# Mutating a nanobody against a phosphomevalonate dehydratase small subunit-like protein

The surface this nanobody covered was built from helical stretches and neighbouring loops, with aromatic and aliphatic side chains lying between a lysine and an aspartate. It belonged to a phosphomevalonate dehydratase small subunit-like domain-containing protein, and the sequence here may be just one domain of it.

Target sequence: MKMKGRIVNGGNASGQAVVLDVPFSFIGDFDPNSGKITIPNHSMFGQSIAGRILVCPTGKGGTIAPFIAYEAMKKGNAPAAILCREADPILCESALAIDIPMLDSFDEDLYGMIENGQSVSIENDDVSVNE

Starting nanobody: QVQLQESGGGLVQAGGSLRLSCAVSGSISSLYILDWYRQAPGKQRELVASLSRSGNTLYADSVKGRFTITRDNAKNTVYLQMNSLKPEDTAVYYCHAVRRLGPSSVGVNNYWGQGTQVTVSS

Nothing was measured: the structures were computed, and every effect on binding is a prediction drawn from how a model judged the interface. Residues are numbered sequentially along each chain, without an antibody numbering scheme.

In the starting model, the nanobody's CDR1 lay against target Tyr70, Met73 and Asp99, while CDR2 covered Pro66, Phe67, Leu96 and Asp99. CDR3 reached Met73, Lys74, Ala50 and Gly51, and framework residues added contacts with Tyr70 and Lys74. Each variant was made from, and compared with, the best design so far, called the reference.

## Glycine 107 to isoleucine

This CDR3 mutation ranked far better than the start and became the reference. Neither glycine nor isoleucine made a lasting contact with the target, so the gain appeared indirect. Elsewhere, nanobody Pro103 settled against target Ala80 and Ile100, and nanobody Asn56 gained a hydrogen bond to target Asp99. Glycine allows many backbone conformations and a branched residue far fewer, so isoleucine may have held the loop in a more useful shape.

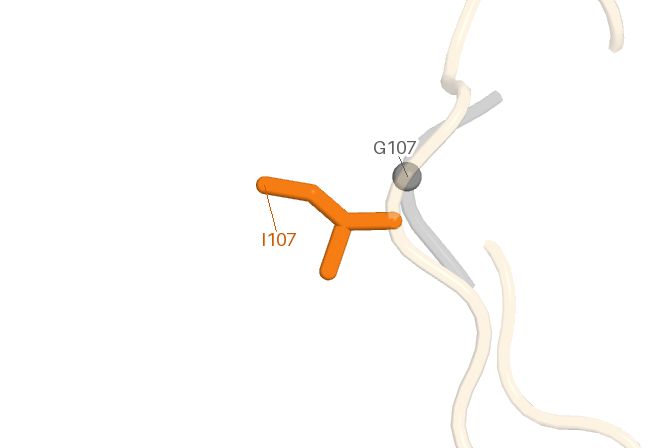
Glycine 107 to isoleucine, with no target residue near enough to draw; close-ups show the old side chain in gray, the new one in orange and target residues in blue. In every panel, a dashed line is a polar contact in that particular model; the description keeps to bonds found in a majority of the models.

## Tyrosine 32 to methionine and aspartate 35 to serine

The pair ranked far worse and was dropped. In the reference's CDR1, Tyr32 had rested on target Asp99 and hydrogen-bonded to the backbone of Ile98 and Asp99, while Asp35 had bonded to target Tyr70. The variant could not be placed reliably, so its contacts were unknown. Methionine lacks tyrosine's hydroxyl, and serine is shorter than aspartate and uncharged, so polar links could have suffered at either position.

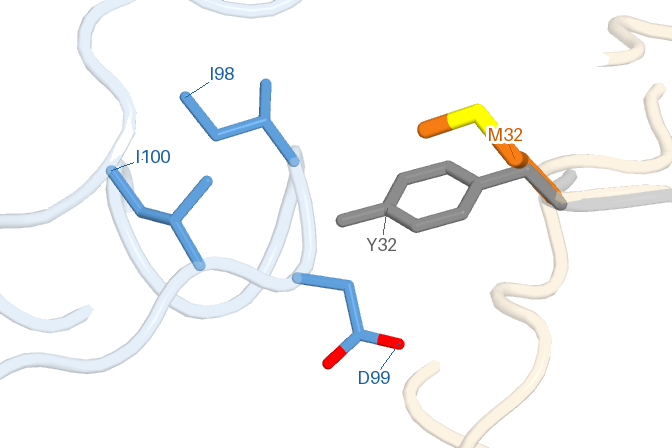
Tyrosine 32 to methionine near target Ile98, Asp99 and Ile100, with the variant laid onto the earlier design's pose.

## Asparagine 56 to glycine and asparagine 110 to arginine

These mutations also ranked far worse, leaving the reference unchanged. Asn56 in CDR2 had lain against target Leu96 and hydrogen-bonded to its backbone and to Asp99. Asn110 in CDR3 had bonded to the backbone of target Lys74. No trustworthy binding arrangement emerged for the variant. Glycine removed one amide, and arginine replaced the other with a long, positive side chain near a lysine. Either could have been responsible.

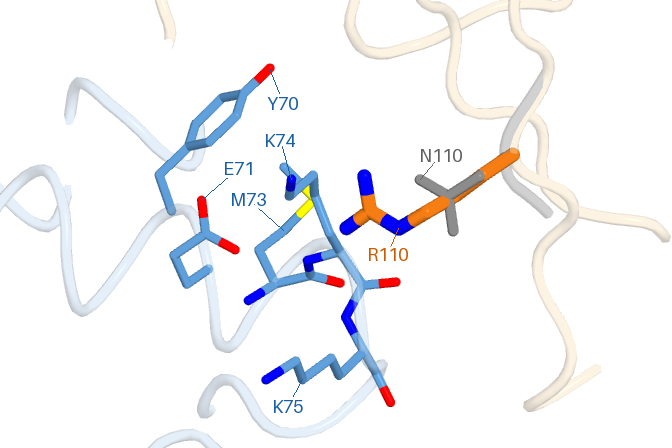
Asparagine 110 to arginine near target Tyr70, Glu71, Met73, Lys74 and Lys75, with the variant overlaid on the earlier design's pose.

## Isoleucine 33 to phenylalanine and valine 106 to threonine

This variant ranked better, and both mutations were carried forward. In CDR1, Ile33 had touched target Tyr70 and Met73, and Phe33 kept those contacts while extending to Ala97 and Ile98. In CDR3, Thr106 sat against target Ala50 just as valine had. Nanobody Asp35 also came to rest against Tyr70, while Tyr32 lost its bond to the Ile98 backbone and its packing against Asp99.

A larger ring covering more of a hydrophobic patch was the likeliest explanation, although neither mutation was tested alone.

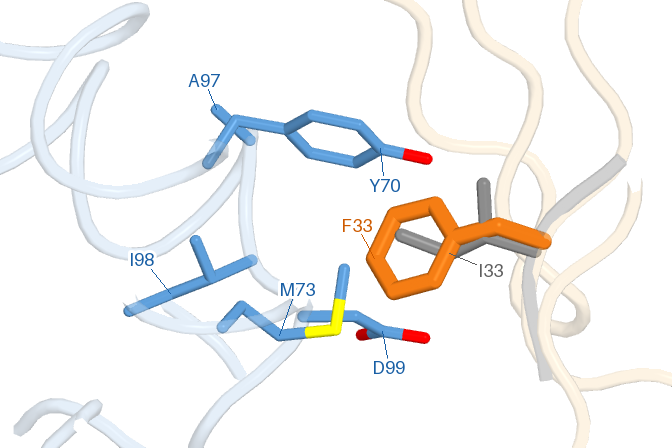
Isoleucine 33 to phenylalanine among target Tyr70, Met73, Ala97, Ile98 and Asp99.

## Serine 52 to threonine

Adding this one methyl group in CDR2 gave a variant that ranked far worse and was discarded. Ser52 had both touched and hydrogen-bonded to target Asp99, whereas Thr52 only touched it. Nanobody Asn56 and the backbone of Ser54 lost their bonds to Asp99 too, and Phe33 lost contact with target Ala97. New contacts from nanobody Leu58 to target Pro66 and from Val98 to Lys74 did not compensate. The branched side chain probably crowded the small polar residues gathered around the carboxylate.

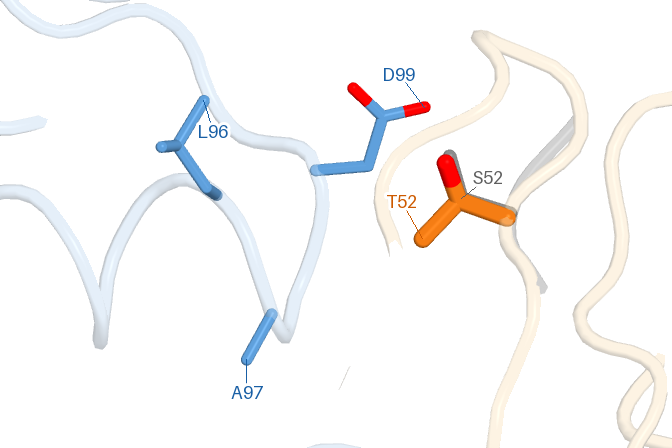
Serine 52 to threonine beside target Leu96, Ala97 and Asp99.

## Aspartate 35 to phenylalanine

The variant ranked far worse, so Asp35 stayed. This CDR1 aspartate had lain against target Tyr70 and hydrogen-bonded to it, and with phenylalanine the model found no convincing placement. Two aromatic rings can pair well, but this one removed a hydrogen-bond acceptor and added considerable bulk. Together with the earlier serine-containing variant, that suggested a need for aspartate's reach and polarity.

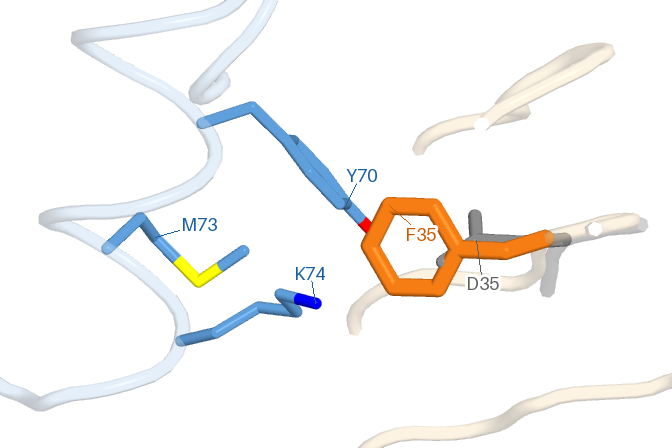
Aspartate 35 to phenylalanine near target Tyr70, Met73 and Lys74, with the variant superimposed on the earlier design's pose.

## Tyrosine 59 to alanine and proline 103 to arginine

Together these ranked far worse and were not kept. Position 59 in CDR2 only grazed target Phe67, whether tyrosine or alanine. In CDR3, Pro103 had fitted against target Ala80, Ile100 and Pro101, but Arg103 merely brushed Gly10, Gly11, Asn12, Asp99 and Pro101. Nanobody Ser52 and Asn56 lost their hydrogen bonds to Asp99, and Asn56 also lost its bond to the Leu96 backbone.

Exchanging a rigid, nonpolar ring for a flexible, charged chain looked the more disruptive change, but the pairing left that unproven.

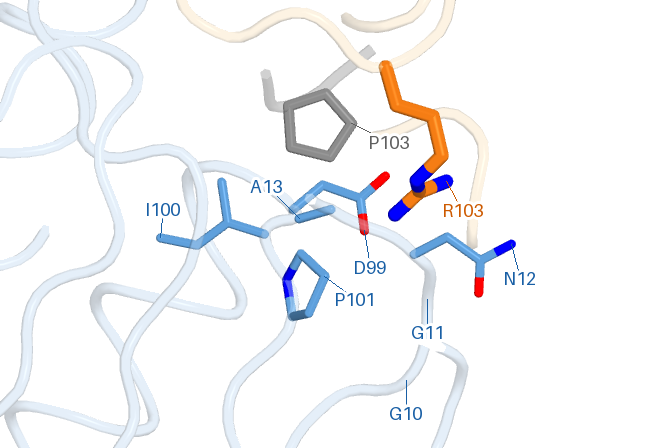
Proline 103 to arginine near target Gly10 to Ala13 and Asp99 to Pro101.

## Tyrosine 32 to aspartate

This CDR1 mutation ranked better and became the new reference. Tyr32 had still been hydrogen-bonded to the backbone of target Asp99, while Asp32 had no persistent target contact. Instead, nanobody Arg100 gained contact with target Met73 and a bond to the Ile98 backbone, and Leu58 reached target Pro66. Nanobody Pro103 lost contact with target Ala80 and Pro101, and Ser104 lost a bond to the backbone of target Ser14.

Removing the ring may have made room for Arg100, and the negative charge may have helped position it. The result also made the loss of tyrosine a less likely explanation for the earlier methionine and serine pair, though the background had since changed.

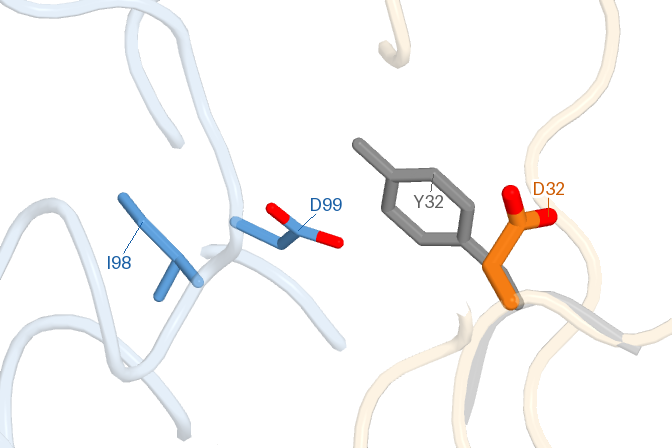
Tyrosine 32 to aspartate near target Ile98 and Asp99.

## Arginine 53 to histidine

Histidine here ranked far worse, and the reference stood. Arg53 in CDR2 had made only glancing contact with target Asp99, yet the variant had no dependable placement. So light a contact did not explain the size of the drop. Arginine may have offered a longer-range attraction to the aspartate, or supported its own loop, in a way that the shorter, mostly neutral histidine could not.

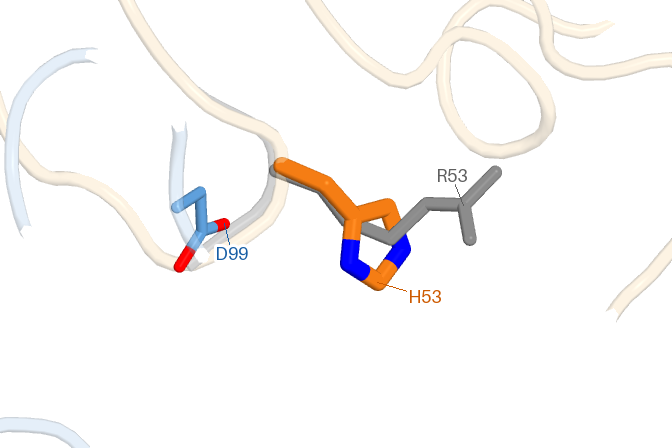
Arginine 53 to histidine near target Asp99, with the variant laid onto the earlier design's pose.

## Leucine 58 to methionine

The ranking was essentially unchanged, and leucine was retained. Leu58 in CDR2 had covered target Pro66, Phe67 and Ala97. Met58 kept these and also reached Tyr70, while nanobody Ser50 lost its own contact with that tyrosine. The patch seemed to accept either medium-sized hydrophobic side chain, with one contact simply traded for another.

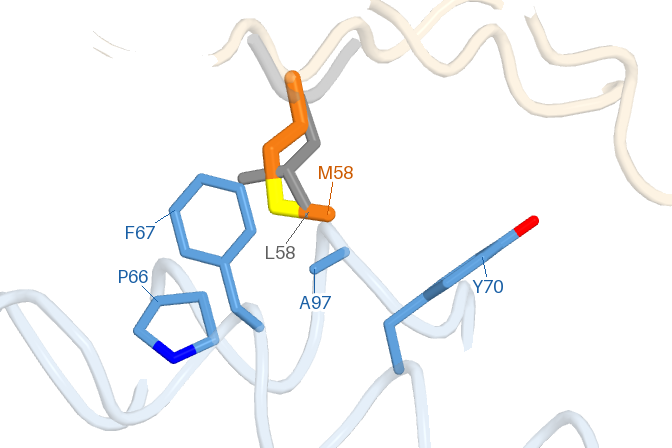
Leucine 58 to methionine against target Pro66, Phe67, Tyr70 and Ala97.

## Phenylalanine 33 to asparagine and asparagine 56 to arginine

This combination ranked far worse and was set aside. Phe33 had spanned target Tyr70, Met73, Ala97, Ile98 and Asp99, but Asn33 touched only Tyr70. Arg56 stayed against target Leu96 without the backbone hydrogen bond that asparagine had made, and nanobody Ser52 lost contact with Asp99. A small polar residue probably left the hydrophobic patch poorly covered, though the lost bond could also have contributed.

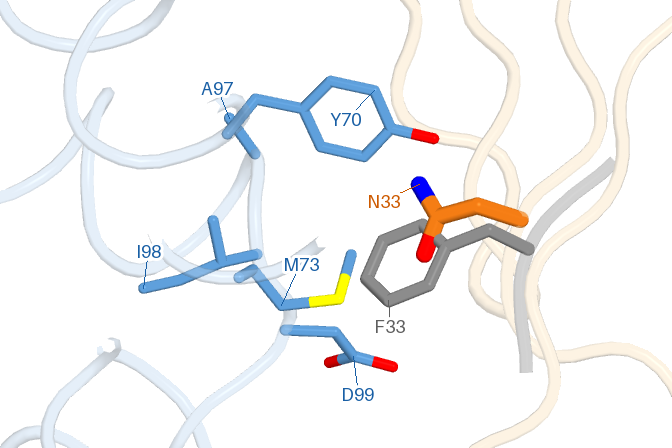
Phenylalanine 33 to asparagine beside target Tyr70, Met73, Ala97, Ile98 and Asp99.

## Tyrosine 59 to serine

The variant ranked about level with the reference and was not adopted. Both tyrosine and serine only skimmed target Phe67, and nanobody Ser104 regained its bond to the backbone of target Ser14. The ring at this CDR2 position appeared dispensable, which pointed further toward Arg103 as the trouble in the earlier pair, although serine is not alanine.

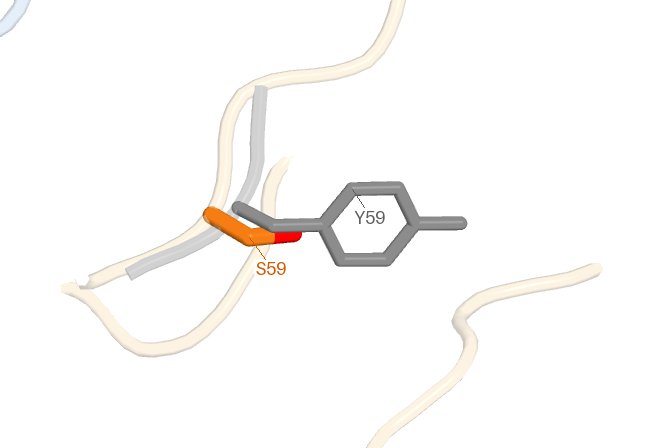
Tyrosine 59 to serine, with no target residue close enough to be drawn.

## Valine 108 to serine

Serine ranked worse, so valine remained. Val108 in CDR3 had leaned against target Lys74, and Ser108 exchanged that contact for a hydrogen bond to the backbone of target Met73. Lysine has a long hydrocarbon stem beneath its charged tip, and nonpolar contact there may have been worth more than a bond that had to compete with water.

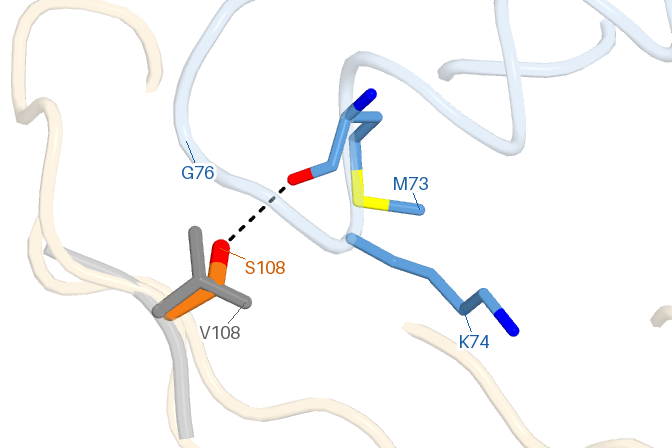
Valine 108 to serine near target Met73, Lys74 and Gly76.

## Valine 108 to tyrosine

With tyrosine at the same position, the design ranked far worse and was rejected. Where valine had fitted against target Lys74, the model could no longer settle on a credible complex. The ring may have been too large for the space at the end of the target helix. Taken with serine, this suggested a preference for a compact nonpolar residue.

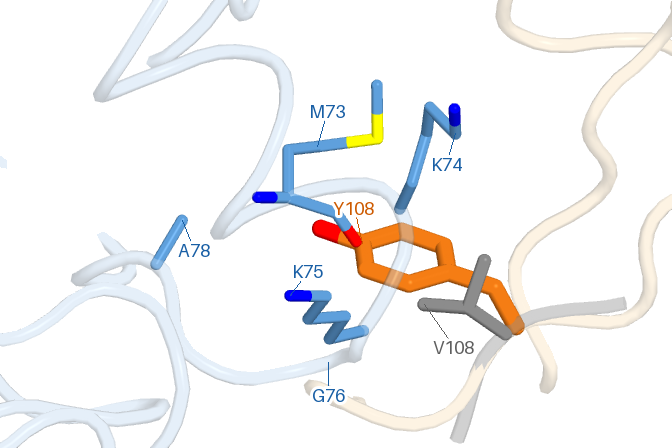
Valine 108 to tyrosine near target Met73, Lys74, Lys75, Gly76 and Ala78, with the variant overlaid on the earlier design's pose.

## Serine 54 to histidine and asparagine 56 to leucine

These CDR2 mutations ranked far worse and were not carried forward. His54 preserved serine's hydrogen bond to target Asp99. Leu56 still touched target Leu96, but its side chain could not bond to that residue's backbone. Nanobody Ser50, Ser52 and Leu58 lost contact with target Tyr70, Asp99 and Pro66 respectively, while Ser104 regained its bond to the Ser14 backbone. The missing amide, histidine's bulk or both may have shifted CDR2.

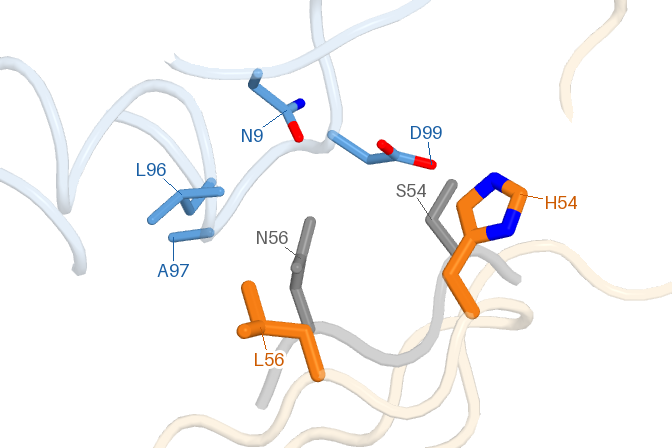
Asparagine 56 to leucine and serine 54 to histidine near target Asn9, Leu96, Ala97 and Asp99.

## The best design overall

The best design combined glycine 107 to isoleucine, isoleucine 33 to phenylalanine, valine 106 to threonine and tyrosine 32 to aspartate. It ranked far better than the start, and its interface was predicted with confidence.

Final nanobody: QVQLQESGGGLVQAGGSLRLSCAVSGSISSLDFLDWYRQAPGKQRELVASLSRSGNTLYADSVKGRFTITRDNAKNTVYLQMNSLKPEDTAVYYCHAVRRLGPSSTIVNNYWGQGTQVTVSS

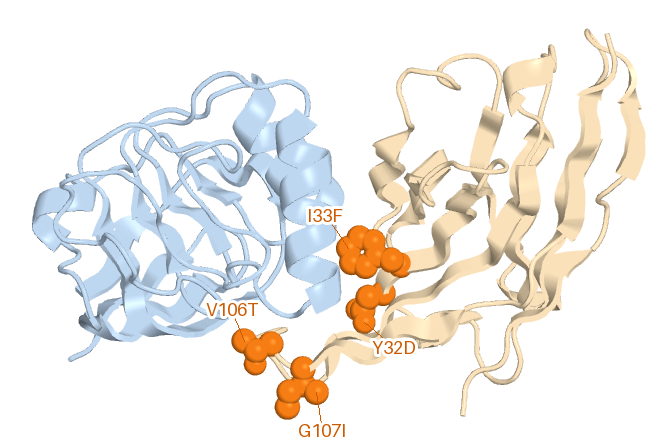
The whole final complex, with the target in pale blue, the nanobody in pale orange and side chains that differ from the start as orange spheres.

## What this target wants from a binder

The predictions favored hydrophobic cover over target Tyr70, Met73, Ala97 and Ile98, supplied by nanobody Phe33, with leucine or methionine at 58 over target Pro66 and Phe67. Target Tyr70 was also met by a hydrogen bond from nanobody Asp35. Around target Lys74, the favored arrangement was a compact Val108 alongside Tyr37, His96 and Asn110.

Near target Leu96 and Asp99, the models preferred small polar residues: nanobody Ser52, Ser54 and Asn56. Every variant that replaced Asn56 ranked far worse, although each carried a second mutation. Nanobody Arg100 bonded to the target backbone at Ile98 and Asp99.

Positions with little or no direct contact mattered too. Ile107 and Asp32 improved the predicted interface, and Arg53 was worth keeping, whereas position 59 tolerated serine. The predictions argued against branching at 52, an aromatic ring at 35 or 108, serine at 108 and histidine at 53, and less certainly against arginine at 103 or a small polar residue at 33.